Q: The target is a tetratricopeptide repeat protein from Bacteroidota, or possibly one domain of it. Its sequence is: MHTNFLTIMNQDRIQQLLQFVQEEPGEPFNVYALGMEYLAENPAQAQHYFERLLTDHPQYLPTYYHAAQLYVDLGNRPKAAELYDFGLMLAKQQGDQKTFDELNRAYRNFKDDEEEL

The starting design is a 93-residue minibinder: SEELEKETKELEELVEKLVEAAEKEGVEAAKKVAEEIKEKLKEVSKISLGMFLSIVLRVVSEKASPETKEKLVPIIQDLMKAAKEIVEEREKQ

The two are predicted to dock like this:
């Protein structure tokens, strides 16, 4: 549990990211990265930081992709659908076709998965 | 999606190149690779931009010696500033 296992635990990266967030608390870019680091090992913490982004930075487009997928994994499909739908509207408003296309693919896959019941 | 995976893999490969340049050639070579990364950041989706910090930290943690990490700190900070500016510039339009 030493050289390779340190990267698996993510503790050095999480401590660095916590410091970035503390130094720039209004910066969504850092909060998003912290949420991403928690996804695999602590989804409750990832949810906490994504919800902070949705509340404090609703215009921060990257959030909607991964937050929606997290809510699918947590079993909250109504919330995931809301996030995909809002993210698509936001990408269109920002004129960001490339991000729109990615969100649209993810939302279409989400809908297809629902039909496999 | 396949497109998102392609974008993030391309960013990951450039960050690996950044680490290798810093270790084998030095800081000036790494700065040239950082300029390539900045150009790529302008081409990717905001989803990939939002993932960039996680990609950098993971690759550096996995592949850079402690000495190389120290050399890369100011370059990484500059790259993060560039990524933040690209995302914020689009949001404020």
């Amino acid at each position: 549990m030493h050289t390779n296992f340190l990267t698996i635990m993510n503790q050095d990266r999480i401590q660095q990211l916590l410091q970035f967030v503390q130094e720039e608390p209004g910066e969504p870019f850092n909060v998003y990265a912290l949420g991403m680091e928690y996804l695999a090992e602590n989804p409750a913490q990832a949810q906490h930081y994504f919800e902070r982004l949705l509340t404090d930075h609703p215009q921060y487009l990257p959030t909607y992709y991964h937050a929606a997928q997290l809510y699918v994994d947590l079993g909250n499909r109504p919330k995931a659908a809301e996030l995909y739908d809002f993210g698509l509207m936001l990408a269109k408003q920002q004129g960001d076709q490339k991000t729109f296309d990615e969100l649209n693919r993810a939302y279409r896959n989400f809908k297809d998965d629902e039909e496999e019941l | 999606s396949e497109e998102l995976e392609k974008e993030t893999k391309e960013l990951e490969e450039l960050v690996e190149k950044l680490v290798e340049a810093a270790e084998k050639e030095g800081v000036e070579a790494a700065k040239k690779v950082a300029e390539e990364i900045k150009e790529k950041l302008k081409e990717v989706s905001k989803i990939s931009l939002g993932m960039f910090l996680s990609i950098v930290l993971r690759v550096v943690s996995e592949k850079a010696s402690p000495e190389t990490k120290e050399k890369l700190v100011p370059i990484i900070q500059d790259l993060m500033k560039a990524a933040k500016e690209i995302v914020e510039e689009r949001e404020k339009q």

What is the site like?

A: It is mostly helical, mixing aromatic and aliphatic side chains with charged ones. All structures and binding outcomes here are computed predictions, not laboratory measurements. Each trial makes one or more swaps in the parent sequence, the best binder so far, and is judged against it.

Q: In which direction does Met51Thr push binding?

A: Sharply downward, in the prediction. Met51, on binder helix 3, only grazes target Tyr32, Met36 and His66, yet the threonine variant has no reliable placement on the target. Such light contacts don't explain so large a loss, though a short, branched side chain may suit this helix poorly.

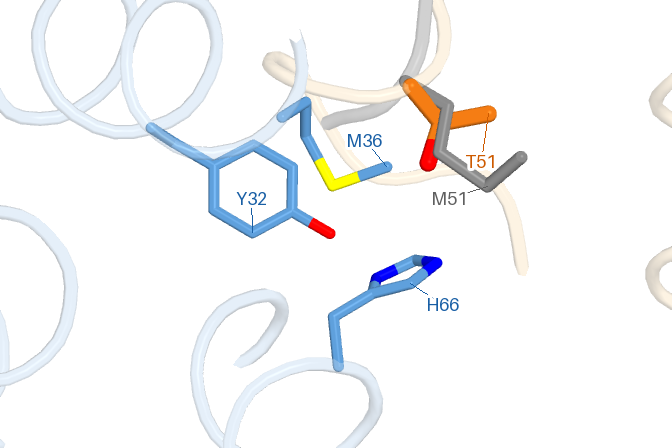
Met51Thr overlaid on the parent's pose, with the old side chain gray, the new one orange, and target Tyr32, Met36 and His66 blue. The close-ups each come from a single predicted structure, whose polar contacts are dashed; a bond that most other predictions lack is treated as absent in the text.

Q: True or false: Glu88Lys makes the binder weaker.

A: False, it is predicted to become stronger, and the swap is kept. Glu88, on binder helix 4, sits near target Glu27, another negative charge. Lysine forms a salt bridge there, probably turning repulsion into attraction. Binder Lys46 also gains a bridge to target Asp96, while binder Glu91 leaves target Tyr60.

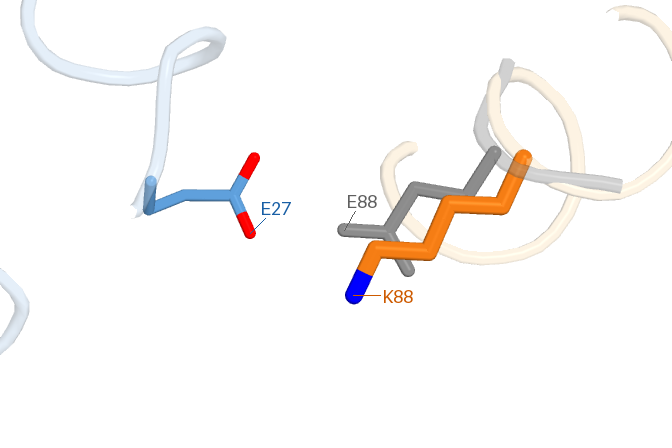
Glu88Lys beside target Glu27.

Q: If Gln77Lys is introduced, what happens to binding?

A: Predicted binding stays put, and so does the parent sequence. Both side chains rest against target Phe5 from helix 4, presumably through their similar hydrocarbon stems.

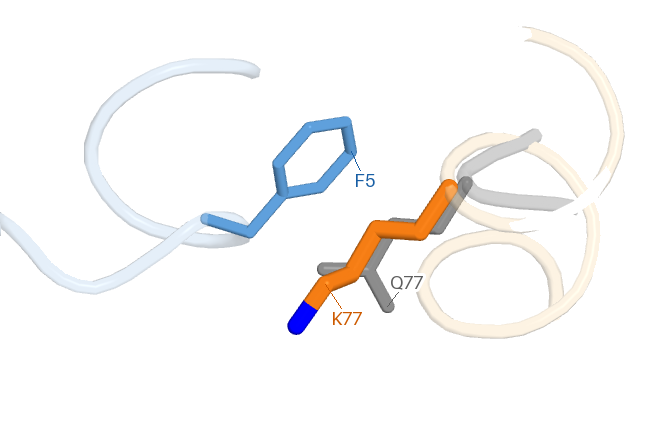
Gln77Lys beside target Phe5.

Q: Which way do Lys84Trp, Val87Leu and Lys88His together push binding?

A: Far downward, as modelled, so none is kept. On binder helix 4, Lys84 and Lys88 lose their salt bridges to target Glu24 and Glu27. The tryptophan lies against target Gly26, Pro28 and Phe29, the histidine finds no steady partner, and the leucine retains valine's contacts with target Phe29 and Tyr60. Losing both charge pairs is a plausible cause, but no swap is tested alone.

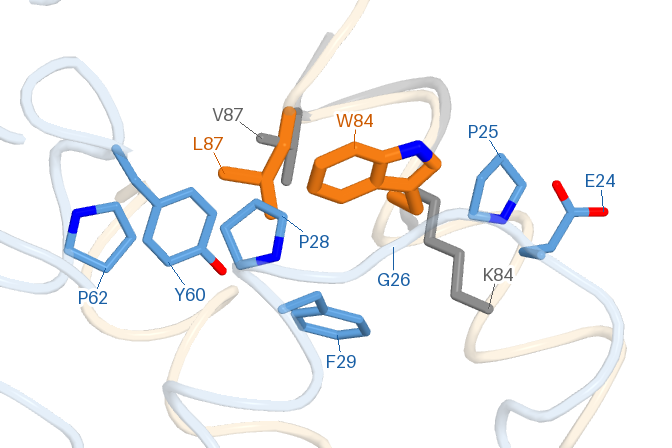
Lys84Trp and Val87Leu near target Glu24, Pro28, Phe29 and Tyr60.

Q: True or false: Lys46Ser weakens binding.

A: False, computed binding strengthens, and Ser46 joins the parent sequence. On helix 3, lysine hydrogen-bonds to target Gln94 and forms a salt bridge with Asp96. Serine instead hydrogen-bonds to that aspartate through both side chain and backbone, keeping the contacts with target Leu61, Pro62 and Thr99. A small polar residue may fit more closely here, apparently outweighing the loss of binder Lys88's bridge in this model.

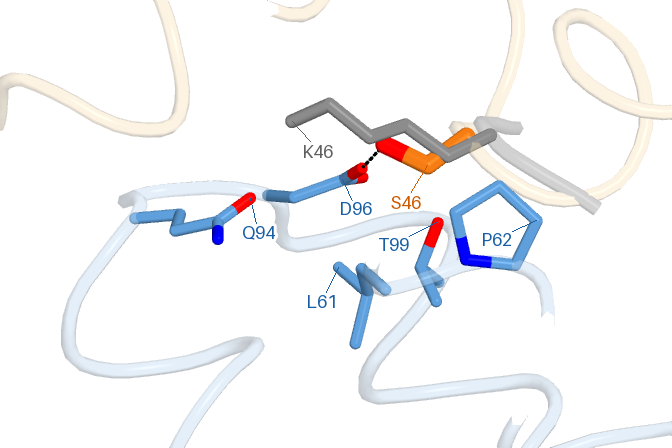
Lys46Ser among target Leu61, Pro62, Gln94, Asp96 and Thr99.

Q: What happens if the binder takes Gln93Arg?

A: Expected binding hardly moves, so glutamine stays. The binder's last residue touches target Gln94 either way. Arginine adds a hydrogen bond to that residue's backbone, perhaps worth little at a mobile chain end.

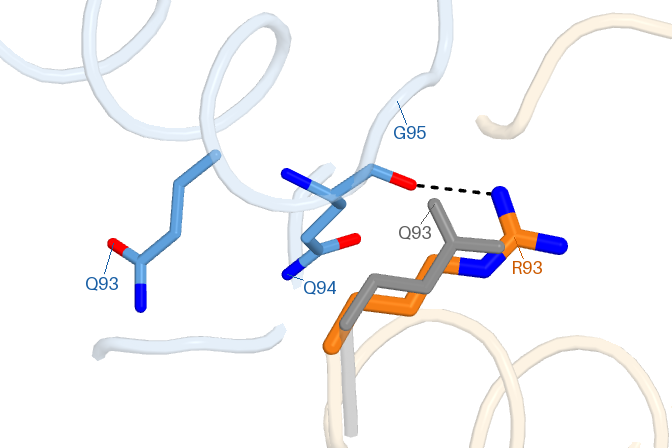
Binder Gln93Arg beside target Gln93, Gln94 and Gly95.

Q: Where do Glu3Arg, Met80Leu and Ala83Leu send binding?

A: Downward, by prediction, and the set is dropped. Arg3, on binder helix 1, gains a salt bridge to target Asp101, and both leucines on helix 4 touch target Phe29, as their predecessors do. Binder Lys84, however, leaves that ring and switches its bridge from target Glu24 to Glu27. Crowding around the ring is possible, though the swaps' effects can't be separated.

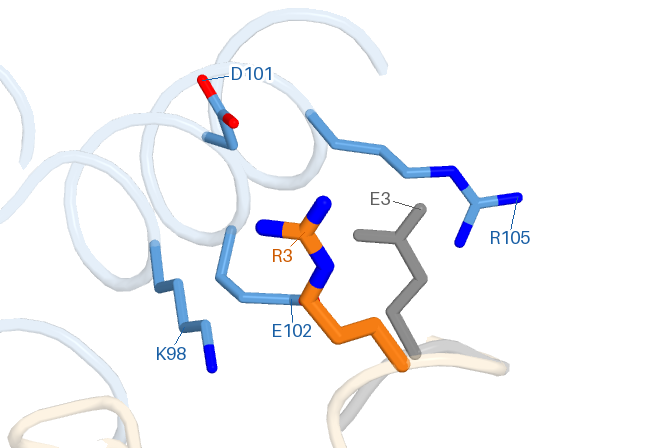
Glu3Arg near target Lys98, Asp101, Glu102 and Arg105.

Q: True or false: Val44Leu gives a weaker binder.

A: False; modelled binding barely shifts, and valine remains. Either residue in this binder loop only brushes target Lys98, so the extra carbon seems to have little to do.

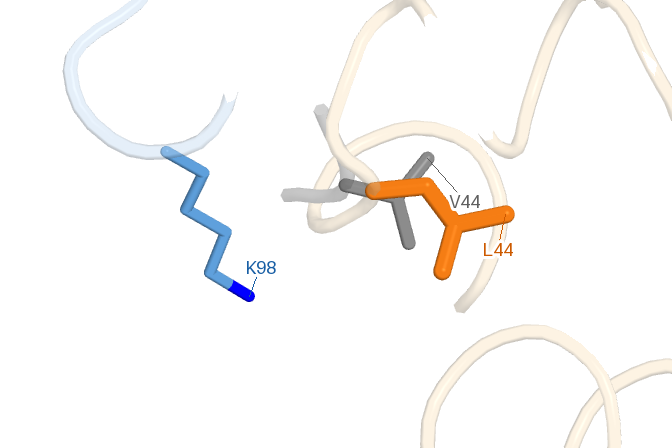
Val44Leu beside target Lys98.

Q: Suppose Leu53Asp goes in. What happens to binding?

A: Predicted binding falls steeply, so leucine stays. From helix 3 it nestles against target Leu17, Phe20 and Ala33, whereas the aspartate variant yields no dependable bound arrangement. Burying a charge in this oily patch would mean shedding water with nothing to compensate, which likely explains the loss.

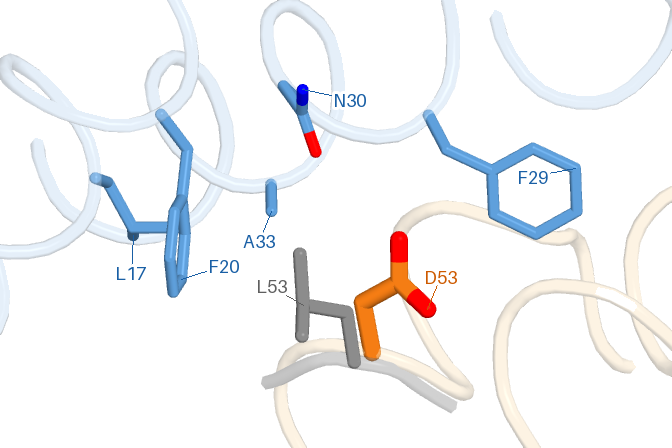
Leu53Asp overlaid on the parent's pose, near target Leu17, Phe20, Phe29 and Ala33.

Q: In which direction does Glu3Asn move binding?

A: Nowhere much, as computed, and the swap isn't kept. Both residues merely skim target Glu102 and Arg105, suggesting that this position contributes little.

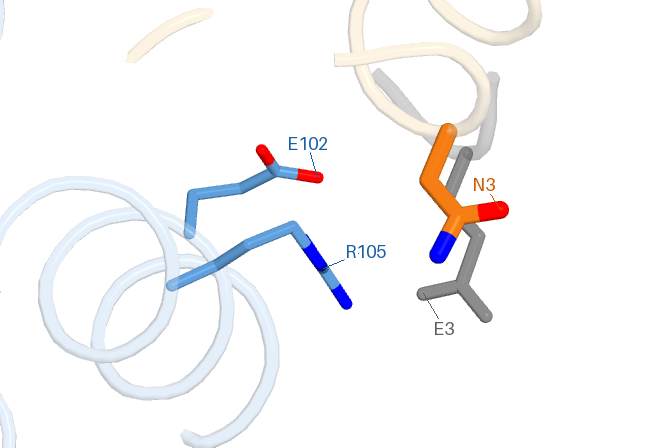
Glu3Asn near target Glu102 and Arg105.

Q: True or false: Arg58Asn weakens the binder's hold.

A: False; the predicted hold is about the same, and arginine remains. On helix 3 it lies against target Arg13, while asparagine hydrogen-bonds to that residue. One modest interaction appears to replace another.

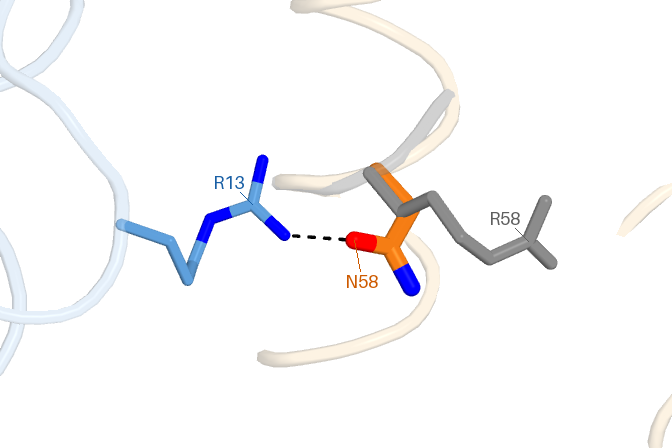
Arg58Asn beside target Arg13.

Q: What happens to binding with Ser1Tyr?

A: It decreases in the model, so serine stays. At the binder's tip, serine hydrogen-bonds to target Glu102 and touches Arg105. Tyrosine loses the bond and scarcely reaches the arginine, suggesting that its bulky ring cannot put a hydroxyl in the same place.

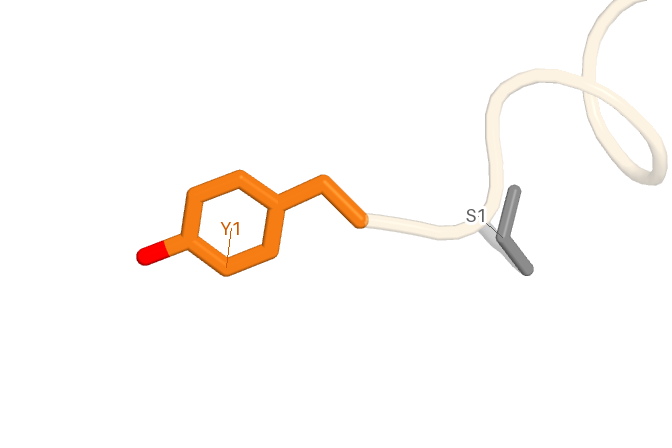
Ser1Tyr, with the parent binder overlaid on the variant's pose.

Q: Which way does Leu57Glu push binding?

A: Downward, by prediction, and it is set aside. Leu57, on binder helix 3, contacts target Arg13, Leu17 and Phe20. Glutamate gains a salt bridge to target Arg13 and hydrogen bonds to Gln16, but loses Phe20 and approaches the target's negative Glu37. Repulsion and reduced hydrophobic contact probably outweigh the new bonds.

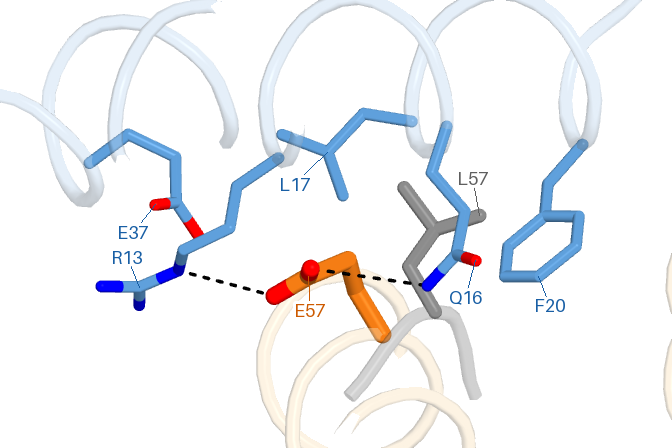
Leu57Glu among target Arg13, Gln16, Leu17, Phe20 and Glu37.

Q: True or false: Leu49Tyr, Leu57Ile and Gln93Ser together weaken binding.

A: True, expected binding is weaker, and the parent sequence stands. The tyrosine, on helix 3, meets target Phe29 and Tyr60, where leucine only grazes the former. The isoleucine keeps its position's partners and adds target Gln16, while the serine loses target Gln94. These contacts don't explain the decline or single out a swap.

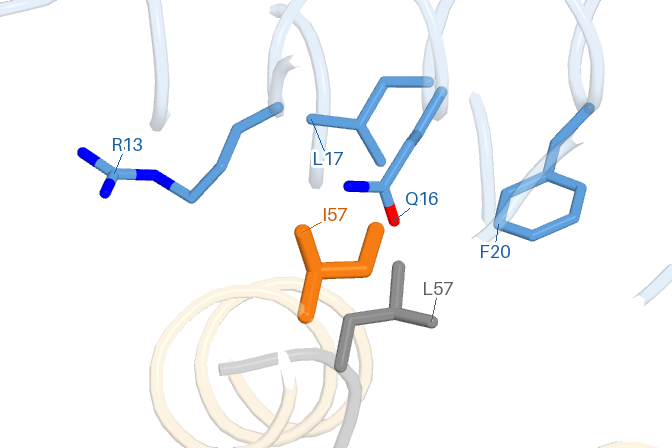
Leu57Ile among target Arg13, Gln16, Leu17 and Phe20.

Q: What happens when Glu43Asp, Ser54Pro and Val87Leu go in together?

A: Predicted binding increases, and all three enter the parent sequence. Asp43, on binder helix 2, keeps a backbone hydrogen bond to target Lys98 and adds a salt bridge. Pro54, on binder helix 3, settles against target Ala33, which serine barely reaches. Binder Leu87 adds target Pro62 to its contacts with Phe29 and Tyr60. Any of these may help. Val87Leu also appears in the earlier, much weaker triple, so a group's outcome says little about one member.

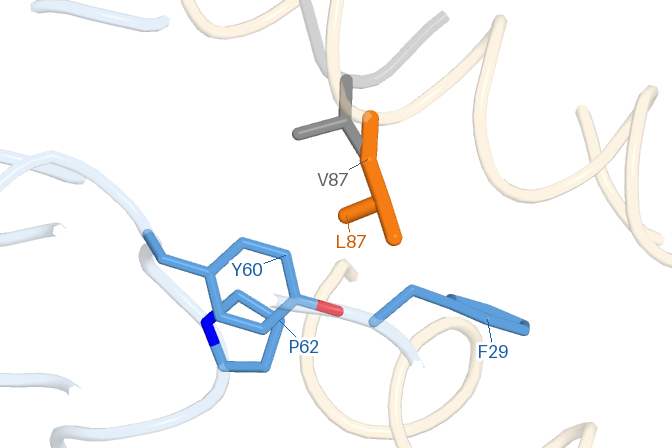
Val87Leu near target Phe29, Tyr60 and Pro62.

Q: In which direction does Glu91Ser push binding?

A: Nowhere; computed binding stays about level, and glutamate is retained. On helix 4 it touches target Gln59, while serine only skims target Gln94. Binder Lys88's bridge to target Glu27, present again in the parent, is lost, and binder Ser46 gains contact with target Thr99. These changes may offset one another.

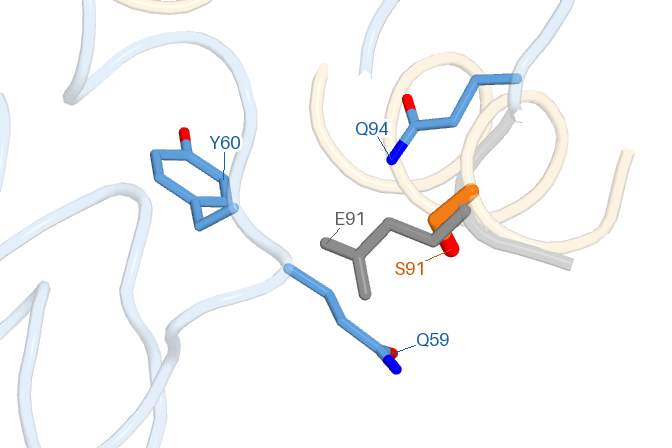
Glu91Ser near target Gln59, Tyr60 and Gln94.

Q: Which design is best overall?

A: The one carrying Glu43Asp, Lys46Ser, Ser54Pro, Val87Leu and Glu88Lys. It is predicted to bind far better than the start, with a confidently modelled interface: SEELEKETKELEELVEKLVEAAEKEGVEAAKKVAEEIKEKLKDVSSISLGMFLPIVLRVVSEKASPETKEKLVPIIQDLMKAAKEILKEREKQ

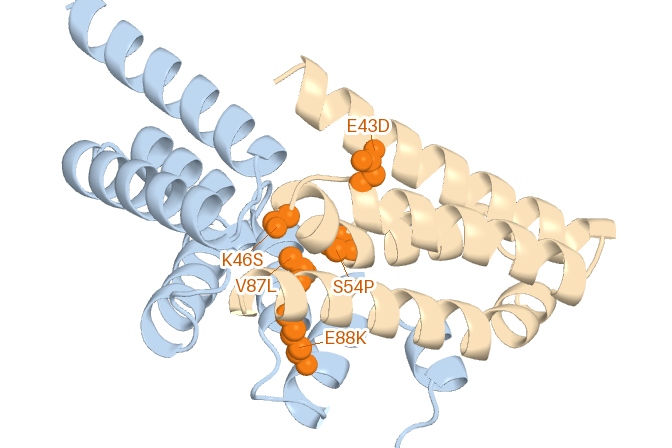
The final complex, with the target pale blue, the binder pale orange and side chains that differ from the start as orange spheres.

Q: What does this target want from a binder?

A: The predictions favor a hydrophobic centre on binder helix 3: Leu53 and Leu57 against target Leu17 and Phe20, and Met51 against target Met36 and His66. Binder helix 4 covers target Phe29 with Met80, Ala83 and Leu87.

Around that centre, they favor complementary charges, with binder Lys84 and Lys88 facing target Glu24 and Glu27, and binder Glu7 and Asp43 facing target Lys98. Small hydrogen-bonding serines suit binder positions 1 and 46, beside target Glu102 and Asp96 respectively. The binder's Asp43, Pro54 and Leu87 are supported only as a group, while the single swaps at 3, 44, 58, 77, 91 and 93 change little.

The predictions argue most strongly against threonine at binder position 51, aspartate at 53 and the combination that removes the lysines at 84 and 88. They also disfavor glutamate at 57 or 88 and tyrosine at 1. Extra contacts alone don't ensure better predicted binding: each side chain needs to suit the surface it faces.